Scientist: The target is a Clostridium protein of the ErfK/YbiS/YcfS/YnhG family, possibly one domain of a longer chain. Its sequence is: MSLTKEFLCSTGVNGKETPKGTFTVQNKGDWFYTDKYDQGGKYWVGFKGNYLFHSVPFDKEQKKIVDTTLGKPASHGCIRLKVDESKWVYDNVPIGSKVIVK
The binder is a nanobody, numbered, like the target, by simple counting along the chain shown. It starts as: QVQLVESGGGLVQAGGSLRLSCTASGRTSGLAFMAWFRQAPGKEREFLATVDLDSGKTYYMDSVKGRFTISRDKGKNTVYLQMDSLKPEDTAVYYCTANEKNRPFDRYWGQGTQVTVSS

A model of the two together, with the target as the first chain:
Amino acid sequence: MSLTKEFLCSTGVNGKETPKGTFTVQNKGDWFYTDKYDQGGKYWVGFKGNYLFHSVPFDKEQKKIVDTTLGKPASHGCIRLKVDESKWVYDNVPIGSKVIVK
Amino acid sequence: QVQLVESGGGLVQAGGSLRLSCTASGRTSGLAFMAWFRQAPGKEREFLATVDLDSGKTYYMDSVKGRFTISRDKGKNTVYLQMDSLKPEDTAVYYCTANEKNRPFDRYWGQGTQVTVSS
């Protein structure tokens, strides 16, 4: 097994931890917005229920990044990446890929 | 709102075949993926296969690749799971799922259809 890419990410904060385990990429899309947190994300890739890889969060109009934090817990459980690296995952990691969160 | 109804489950002998159907109704124009899961007694739900409704591309888990085929009609409202070379280990409740392209948190689930494979 050889390393293809390495990206800095942020996972869920204490009390909203990203679930650990082995999962599978199931679906994806280019954008979402949720009223619950008044946040959106680009290039999302779903791996378990409501847990996704996606970009750092944007406002509803997709104009501003609302939280640039990477490298430490910041989300409500999803895995945040830089915008261009989230696009790389979206473009290059096929549905059915194994996802190991440890 | 989208409703999913599975059909085609039943009892079949090992080595046999079944074809499951899943029909979506309601506001179906926004659906982007449809997929099949199964859940055997005492086990977690297992993702099996999916189809990207825009491209028509299909994806399969290794456990069913070569035996199961997901397909869809041209209207994107019905997907099928053709299950061949069935084994007793395939005994489970089979679920259809779907999600809209920009609503990843609002996945729809059917009620499930039982498949029982006897030896």
């Amino acid at each position: 097994m050889s390393l293809t890419k390495e990206f800095l990410c942020s996972t869920g904060v204490n009390g909203k931890e990203t679930p650990k385990g082995t999962f599978t990429v199931q679906n994806k899309g280019d954008w979402f917005y949720t009223d619950k947190y008044d946040q959106g994300g680009k290039y999302w890739v779903g791996f378990k229920g409501n847990y996704l890889f996606h970009s750092v969060p944007f406002d509803k109009e997709q104009k501003k990044i609302v939280d640039t934090t990477l490298g430490k817990p910041a989300s409500h459980g999803c895995i945040r990446l830089k915008v261009d690296e989230s696009k790389w995952v979206y473009d290059n990691v096929p549905i059915g890929s194994k996802v190991i969160v440890k | 709102q989208v409703q999913l109804v599975e059909s085609g489950g039943g009892l079949v002998q090992a080595g046999g075949s079944l074809r499951l159907s899943c029909t979506a109704s309601g506001r179906t124009s926004g659906l982007a993926f449809m997929a099949w899961f199964r859940q055997a007694p005492g086990k977690e739900r297992e993702f099996l296969a999916t189809v990207d409704l825009d491209s028509g591309k299909t994806y399969y888990m290794d456990s069913v690749k070569g035996r199961f085929t997901i397909s869809r009609d041209k209207g994107k409202n019905t997907v099928y799971l053709q299950m061949d070379s069935l084994k007793p280990e395939d005994t489970a409740v089979y679920y259809c799922t779907a999600n809209e392209k920009n609503r990843p948190f609002d996945r729809y689930w059917g009620q499930g259809t039982q498949v029982t494979v006897s030896s």
How does this starting design sit on the target?

Colleague: In the predicted complex, CDR3 does most of the work. Binder F105 sits among target F32, T34, N50, L52 and C78, and its neighbour P104 rests on F32, W44 and L52. Binder K101 forms a salt bridge with target D30, and its backbone hydrogen-bonds to W44. N102 lies on W31, N99 hydrogen-bonds to N27, and R107 hydrogen-bonds to Q26. Around that core, CDR1 residue F33 touches N27, K28 and I95, while Y59, at the end of CDR2, leans on I95. Framework residues F37, F47 and M61 add contacts with T24 and Q26. Each effect we discuss is computed, by comparing how a structure prediction model scores the interfaces; the structures are modelled too, and nothing is measured. Whether any of these designs really binds is unknown.

Scientist: Take K to N at position 101, in CDR3. Is this mutant predicted to bind the target more or less avidly than the reference, which for now is the starting design?

Colleague: Far less avidly, by the prediction, so the reference stays as it is. The lysine pairs its positive charge with target D30. With asparagine, the model doesn't settle on a binding arrangement, so there are no new contacts to read. A likely factor is charge: asparagine is neutral and can't form a salt bridge with D30.

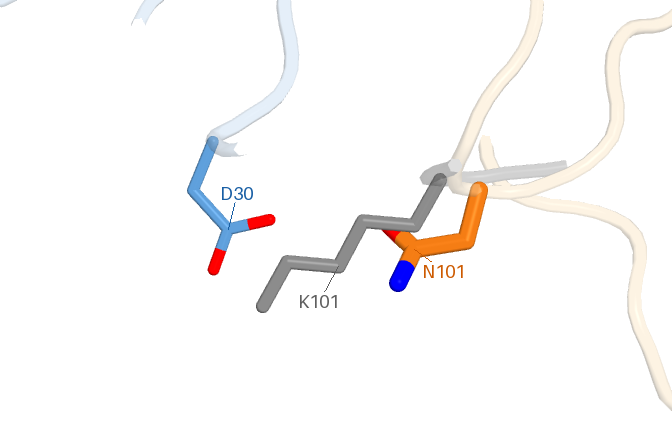
K to N at position 101, with the old side chain in gray, the new one in orange and target residue D30 in blue. The close-ups each come from a single predicted structure, whose polar contacts are dashed; the text goes by what most predictions agree on, which may be fewer bonds.

Scientist: Next, F to M at position 105, also in CDR3. How does that edit change predicted binding?

Colleague: It is expected to erode binding, and the reference is unchanged. The phenylalanine touches target F32, T34, N50, L52 and C78. The methionine keeps all of these but C78, and its backbone gains a hydrogen bond to N50. Elsewhere, binder N99 no longer packs against N27. Methionine is nonpolar too, so the loss may reflect the missing aromatic ring.

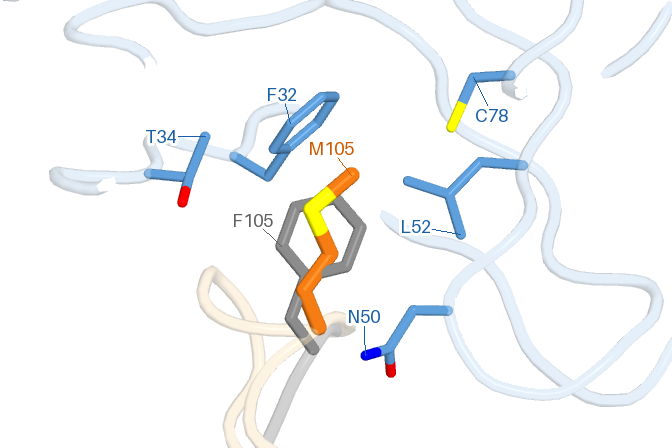
F to M at position 105, shown with target residues F32, T34, N50, L52 and C78.

Scientist: Now Y to R at position 59, at the end of CDR2. Does it give better predicted affinity than the reference has?

Colleague: No, poorer affinity is predicted, and the edit is dropped. The tyrosine rests on target I95. The arginine touches both P94 and I95, and its side chain hydrogen-bonds to the backbone of I95. So the mutant gains contacts and still ranks lower. One plausible cost is placing a positive charge against nonpolar side chains.

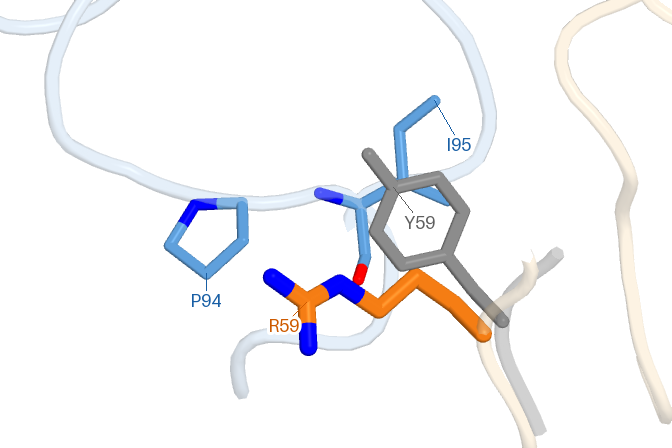
Y to R at position 59, shown with target residues P94 and I95.

Scientist: What about T to L at position 50, in CDR2? Would you say it pushes the predicted affinity up or down?

Colleague: Down, according to the model, so threonine stays. That threonine only grazes target Q26 and I95. Leucine makes fuller contact with I95, but binder N99 loses its packing on N27. The contacts don't settle which matters more. Perhaps the larger, purely nonpolar side chain fits less well beside polar Q26.

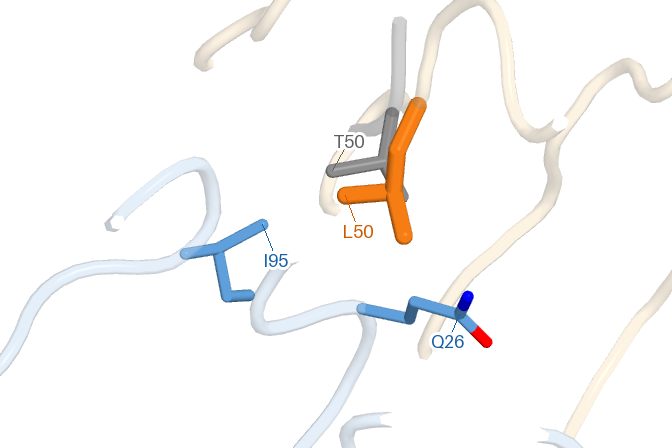
T to L at position 50, shown with target residues Q26 and I95.

Scientist: Back to position 59, this time Y to E. Does this mutant bind more tightly than the reference, as far as the model can tell?

Colleague: No, the predicted binding is weaker, and the reference keeps its tyrosine. The glutamate still reaches target I95, as the tyrosine does. Around it, however, binder F33 loses its contact with K28 and N99 its packing on N27. A negative charge beside nonpolar I95 is a probable disadvantage, just as the positive charge of arginine may be.

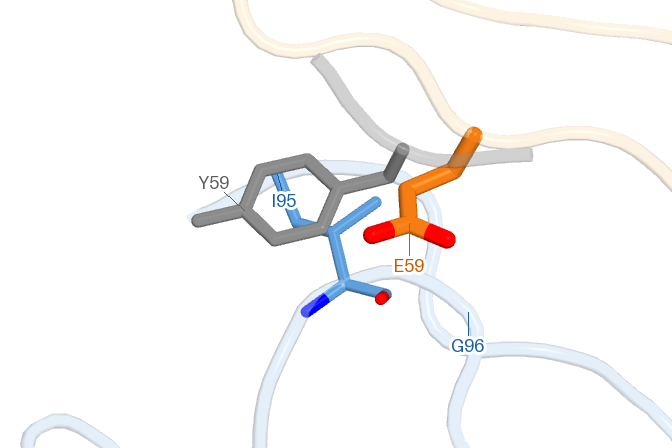
Y to E at position 59, shown with target residues I95 and G96.

Scientist: F to I at position 105, then. Is this mutant predicted to bind more avidly or less?

Colleague: Much less avidly, by prediction, and the edit isn't kept. The phenylalanine lies among F32, T34, N50, L52 and C78 of the target. Once isoleucine replaces it, the model gives no trustworthy placement, so its contacts can't be compared. Isoleucine is nonpolar but smaller and not aromatic, which fits the idea that this site favors a ring.

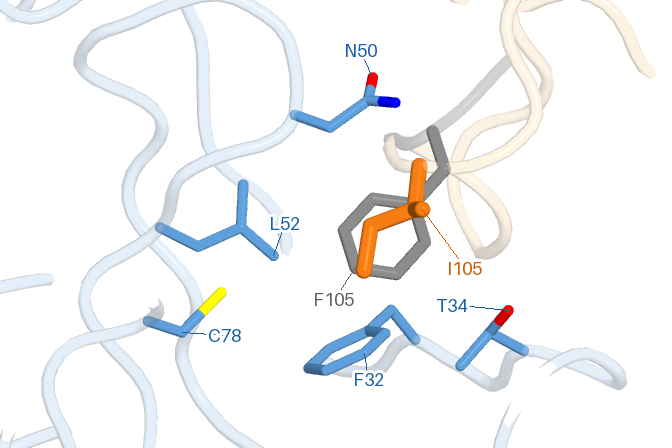
F to I at position 105, shown with target residues F32, T34, N50, L52 and C78.

Scientist: Next door in CDR3, P to S at position 104. What does that edit do to predicted binding?

Colleague: It is predicted to erode binding severely, so proline stays in the reference. The proline sits against target F32, W44 and L52, a largely nonpolar surface. For the serine mutant, the modelled complex is too uncertain to read contacts from. Serine's small polar side chain is probably a poor substitute for proline's nonpolar ring here.

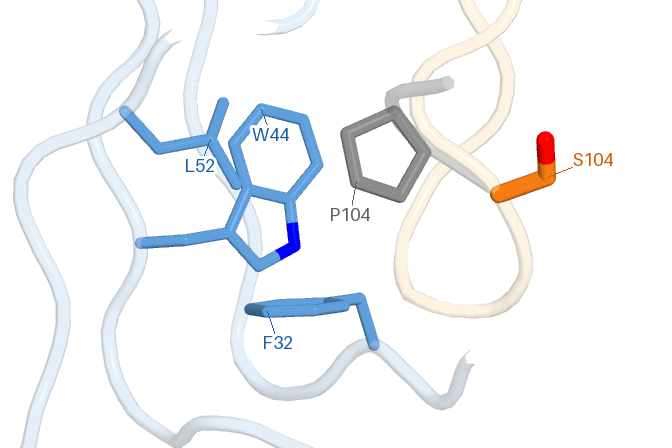
P to S at position 104, shown with target residues F32, W44 and L52.

Scientist: And Y to D at position 59? Does it give better predicted affinity than the reference?

Colleague: No, far poorer affinity is predicted, and the edit is set aside. The tyrosine's contact is with I95 of the target. The aspartate mutant has no dependable modelled pose, so we can't say what aspartate would touch. Its negative charge is again the likely liability, on a shorter side chain than glutamate's.

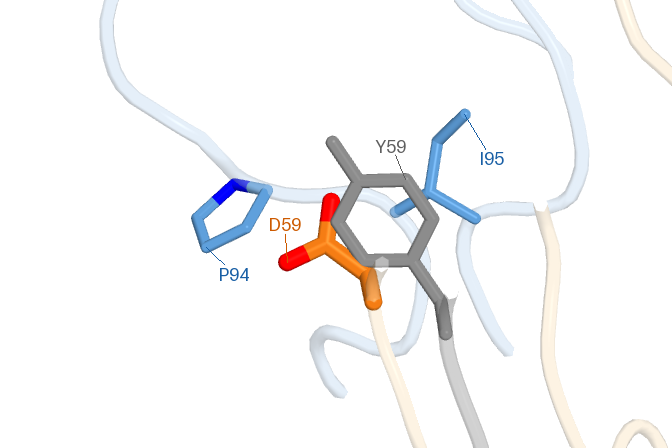
Y to D at position 59, shown with target residues P94 and I95.

Scientist: Same position, Y to F. Up or down for the predicted affinity?

Colleague: Up, the model suggests, so this edit is carried forward and the reference now has F59. Where the tyrosine touches only I95, the phenylalanine reaches target T24, I95 and G96. Binder N99 loses its packing on N27, yet the mutant still ranks higher. The two side chains differ only by a hydroxyl, so shedding that polar group probably helps beside I95.

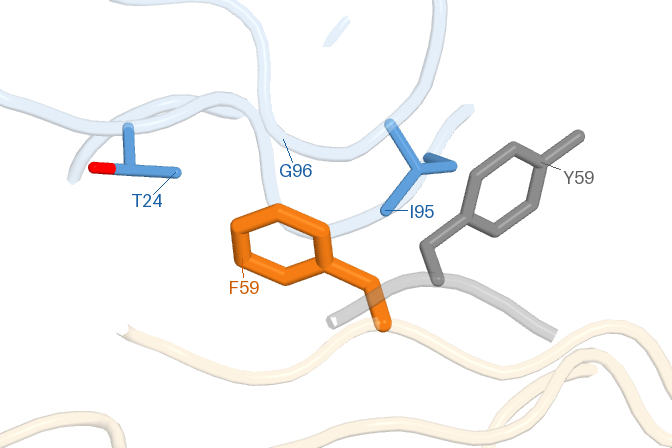
Y to F at position 59, shown with target residues T24, I95 and G96.

Scientist: With F59 in place, consider F to W at position 33, in CDR1. Does this mutant bind more tightly than the reference in the prediction?

Colleague: No, predicted binding is essentially unchanged, and F33 is retained. The phenylalanine packs against target N27 and I95. The tryptophan does the same, and its side chain adds a hydrogen bond to the backbone of K28. That extra bond brings no visible gain. Both residues are large and aromatic, which may be why they rank alike.

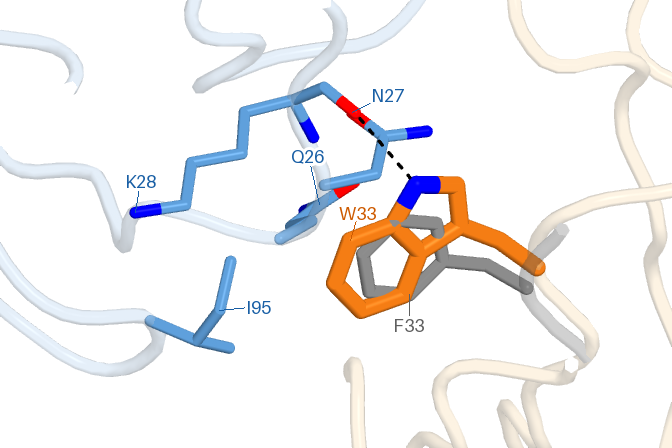
F to W at position 33, shown with target residues Q26, N27, K28 and I95.

Scientist: Now N to L at position 99, in CDR3. Is the mutant more or less avid than the reference, by prediction?

Colleague: More avid, by prediction, so L99 joins F59 in the reference. The asparagine hydrogen-bonds to target N27; the leucine packs against that same residue instead. Binder R107 also loses its hydrogen bond to Q26. Two hydrogen bonds go and one packing contact arrives, so the contact list alone doesn't explain the improvement. It may be that leucine, being nonpolar, is easier to bury than asparagine.

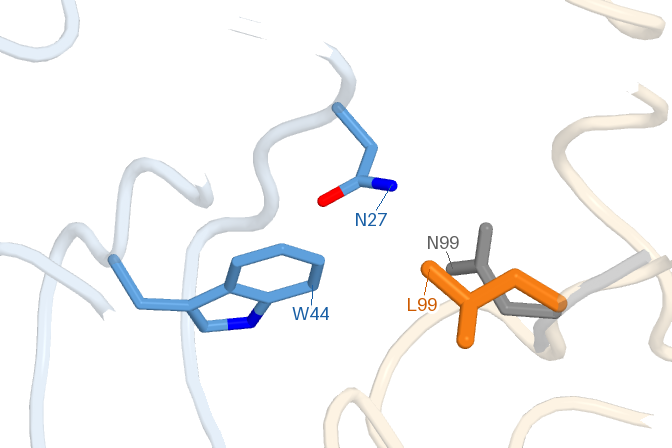
N to L at position 99, shown with target residues N27 and W44.

Scientist: What would P to N at position 104 do to predicted binding?

Colleague: It is expected to erode binding badly, and P104 remains. The proline still covers target F32, W44 and L52 in the updated reference. With asparagine there, the model can't place the binder with any assurance, so the new contacts are unknown. As with serine, a polar side chain probably suits this nonpolar surface poorly.

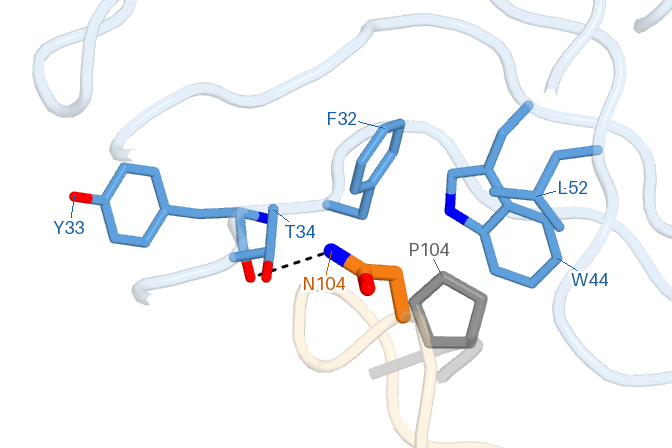
P to N at position 104, shown with target residues F32, Y33, T34, W44 and L52.

Scientist: Position 59 now holds phenylalanine. Does F to G there give better predicted affinity than the reference has?

Colleague: Yes, better affinity is predicted, and G59 is carried forward alongside L99. The phenylalanine packs on target T24, I95 and G96, while the glycine only skims I95 and G96. The neighbours make up for some of that: binder T50 now packs on Q26 and hydrogen-bonds through its side chain to that residue's backbone, and F47 touches T24, although M61 no longer does. Perhaps removing the bulky ring gives T50 and F47 room to settle.

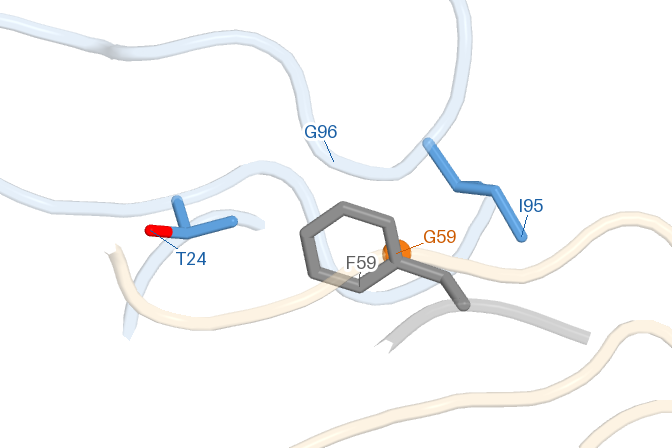
F to G at position 59, shown with target residues T24, I95 and G96.

Scientist: P to M at position 104 swaps in a nonpolar side chain. Does the predicted affinity go up or down?

Colleague: Down, and steeply, in the model's view, so the proline stays. It touches target F32, W44 and L52; the methionine keeps W44 and L52 but loses F32. Binder F105 also loses its contact with L52. Being nonpolar is evidently not enough here. Proline's compact, rigid ring may matter as well, since methionine is long and flexible.

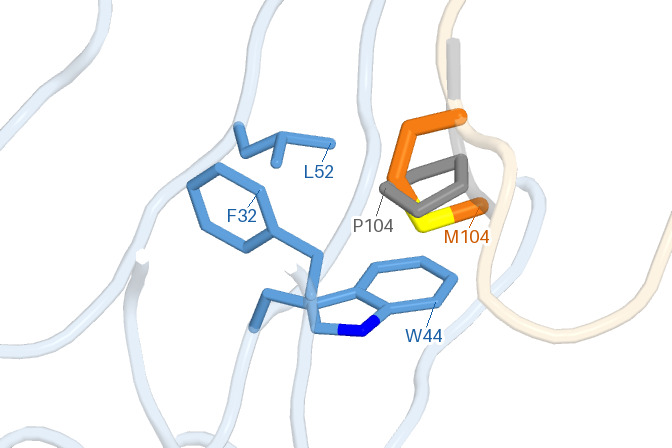
P to M at position 104, shown with target residues F32, W44 and L52.

Scientist: Consider R to K at position 107, near the end of CDR3. Does the model have it binding more tightly than the reference?

Colleague: No, the predicted binding is about the same, and R107 is kept. The arginine hydrogen-bonds to target Q26. The lysine's side chain instead hydrogen-bonds to the backbone of G49. One hydrogen bond replaces another and the positive charge is preserved, which would fit the level result.

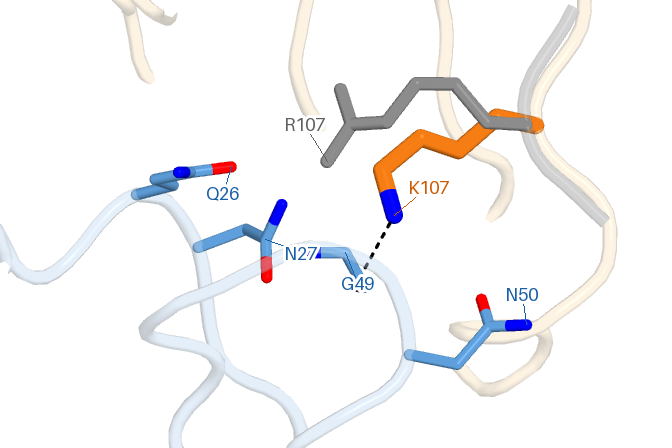
R to K at position 107, shown with target residues Q26, N27, G49 and N50.

Scientist: And G to P at position 59? More avid or less, by prediction?

Colleague: Far less avid, the model predicts, so glycine stays. The proline packs on target I95, which the glycine merely skims, and binder E44 gains a salt bridge with target K48. Against that, T50 loses both its packing on Q26 and its hydrogen bond to that residue's backbone, and R107 loses its hydrogen bond to Q26. Proline is much more rigid than glycine, so it may disturb the loop that positions T50.

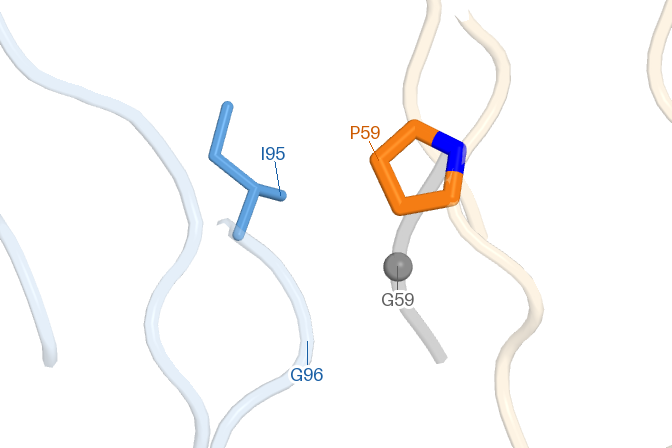
G to P at position 59, shown with target residues I95 and G96.

Scientist: P to S at position 104 comes up again, now with L99 and G59 in the background. What happens to predicted binding?

Colleague: It is again predicted to erode binding drastically, and the reference keeps P104. The proline's contacts are still target F32, W44 and L52, and once more the serine mutant has no modelled pose firm enough to interpret. The two edits carried forward don't rescue serine, whose small polar side chain likely remains a poor match for this surface.

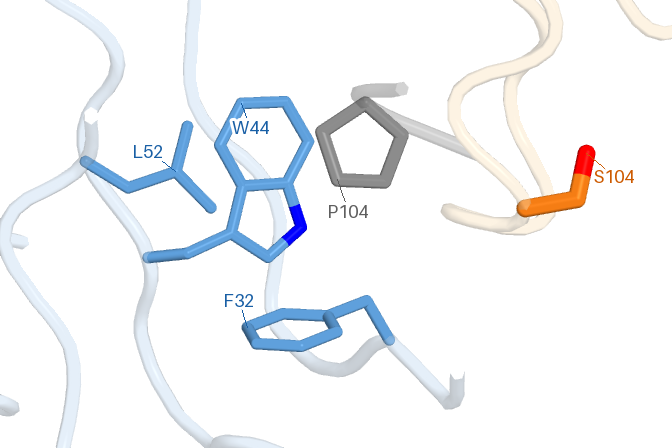
P to S at position 104, with the variant laid onto the earlier design's pose and target residues F32, W44 and L52 shown.

Scientist: What about T to Y at position 58, in CDR2? Is its predicted affinity better than the reference's?

Colleague: No, about equal affinity is predicted, so T58 stays. The threonine lies at the margin of the interface, just grazing target I95, and the tyrosine does no more than that. The added aromatic ring finds no new partner, which probably explains the flat result.

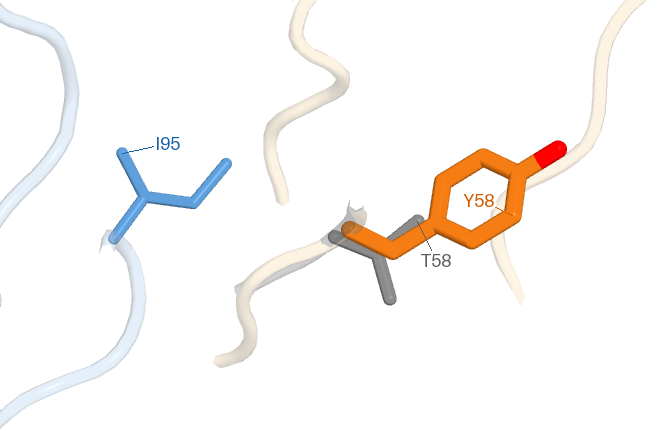
T to Y at position 58, shown with target residue I95.

Scientist: Which design is the overall best, then, and how does it differ from the start?

Colleague: It is the reference as it now stands, with two changes from the start: Y to G at position 59, reached through phenylalanine, and N to L at position 99. It is predicted to bind far better than the starting design, and its modelled interface is a confident one. Its sequence is: QVQLVESGGGLVQAGGSLRLSCTASGRTSGLAFMAWFRQAPGKEREFLATVDLDSGKTGYMDSVKGRFTISRDKGKNTVYLQMDSLKPEDTAVYYCTALEKNRPFDRYWGQGTQVTVSS

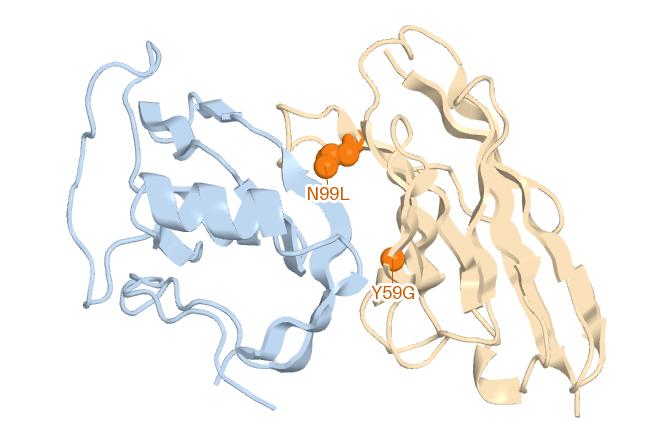
The whole final complex, with the target in pale blue, the binder in pale orange and the side chains that differ from the start as orange spheres.

Scientist: So what does this target want from a binder?

Colleague: The predictions favor a CDR3 that covers the target's nonpolar patch around F32, W44 and L52. Position 104 is the strictest: serine, asparagine and methionine all fall far behind proline, so avoid both polar replacements and long, flexible ones. Position 105 favors an aromatic ring; methionine costs some predicted affinity and isoleucine a great deal.

Position 101 favors lysine over asparagine, the only alternative tried. Charge is a tentative explanation, because the final model no longer shows the salt bridge with D30, though the lysine's backbone still hydrogen-bonds to W44. At position 99, nonpolar leucine is favored over asparagine beside N27.

Near I95, position 59 does best with glycine, then phenylalanine, then tyrosine. Avoid charge there, whether positive or negative, and avoid proline. Extra contact at that site is a poor guide, since arginine and proline both add some and rank lower, while glycine gives some up and ranks higher. Keep threonine at position 50 rather than leucine; in the final model it hydrogen-bonds to the backbone of Q26.

Other positions are more forgiving. Phenylalanine and tryptophan look interchangeable at 33, as do arginine and lysine at 107, and enlarging the side chain at 58 gains nothing.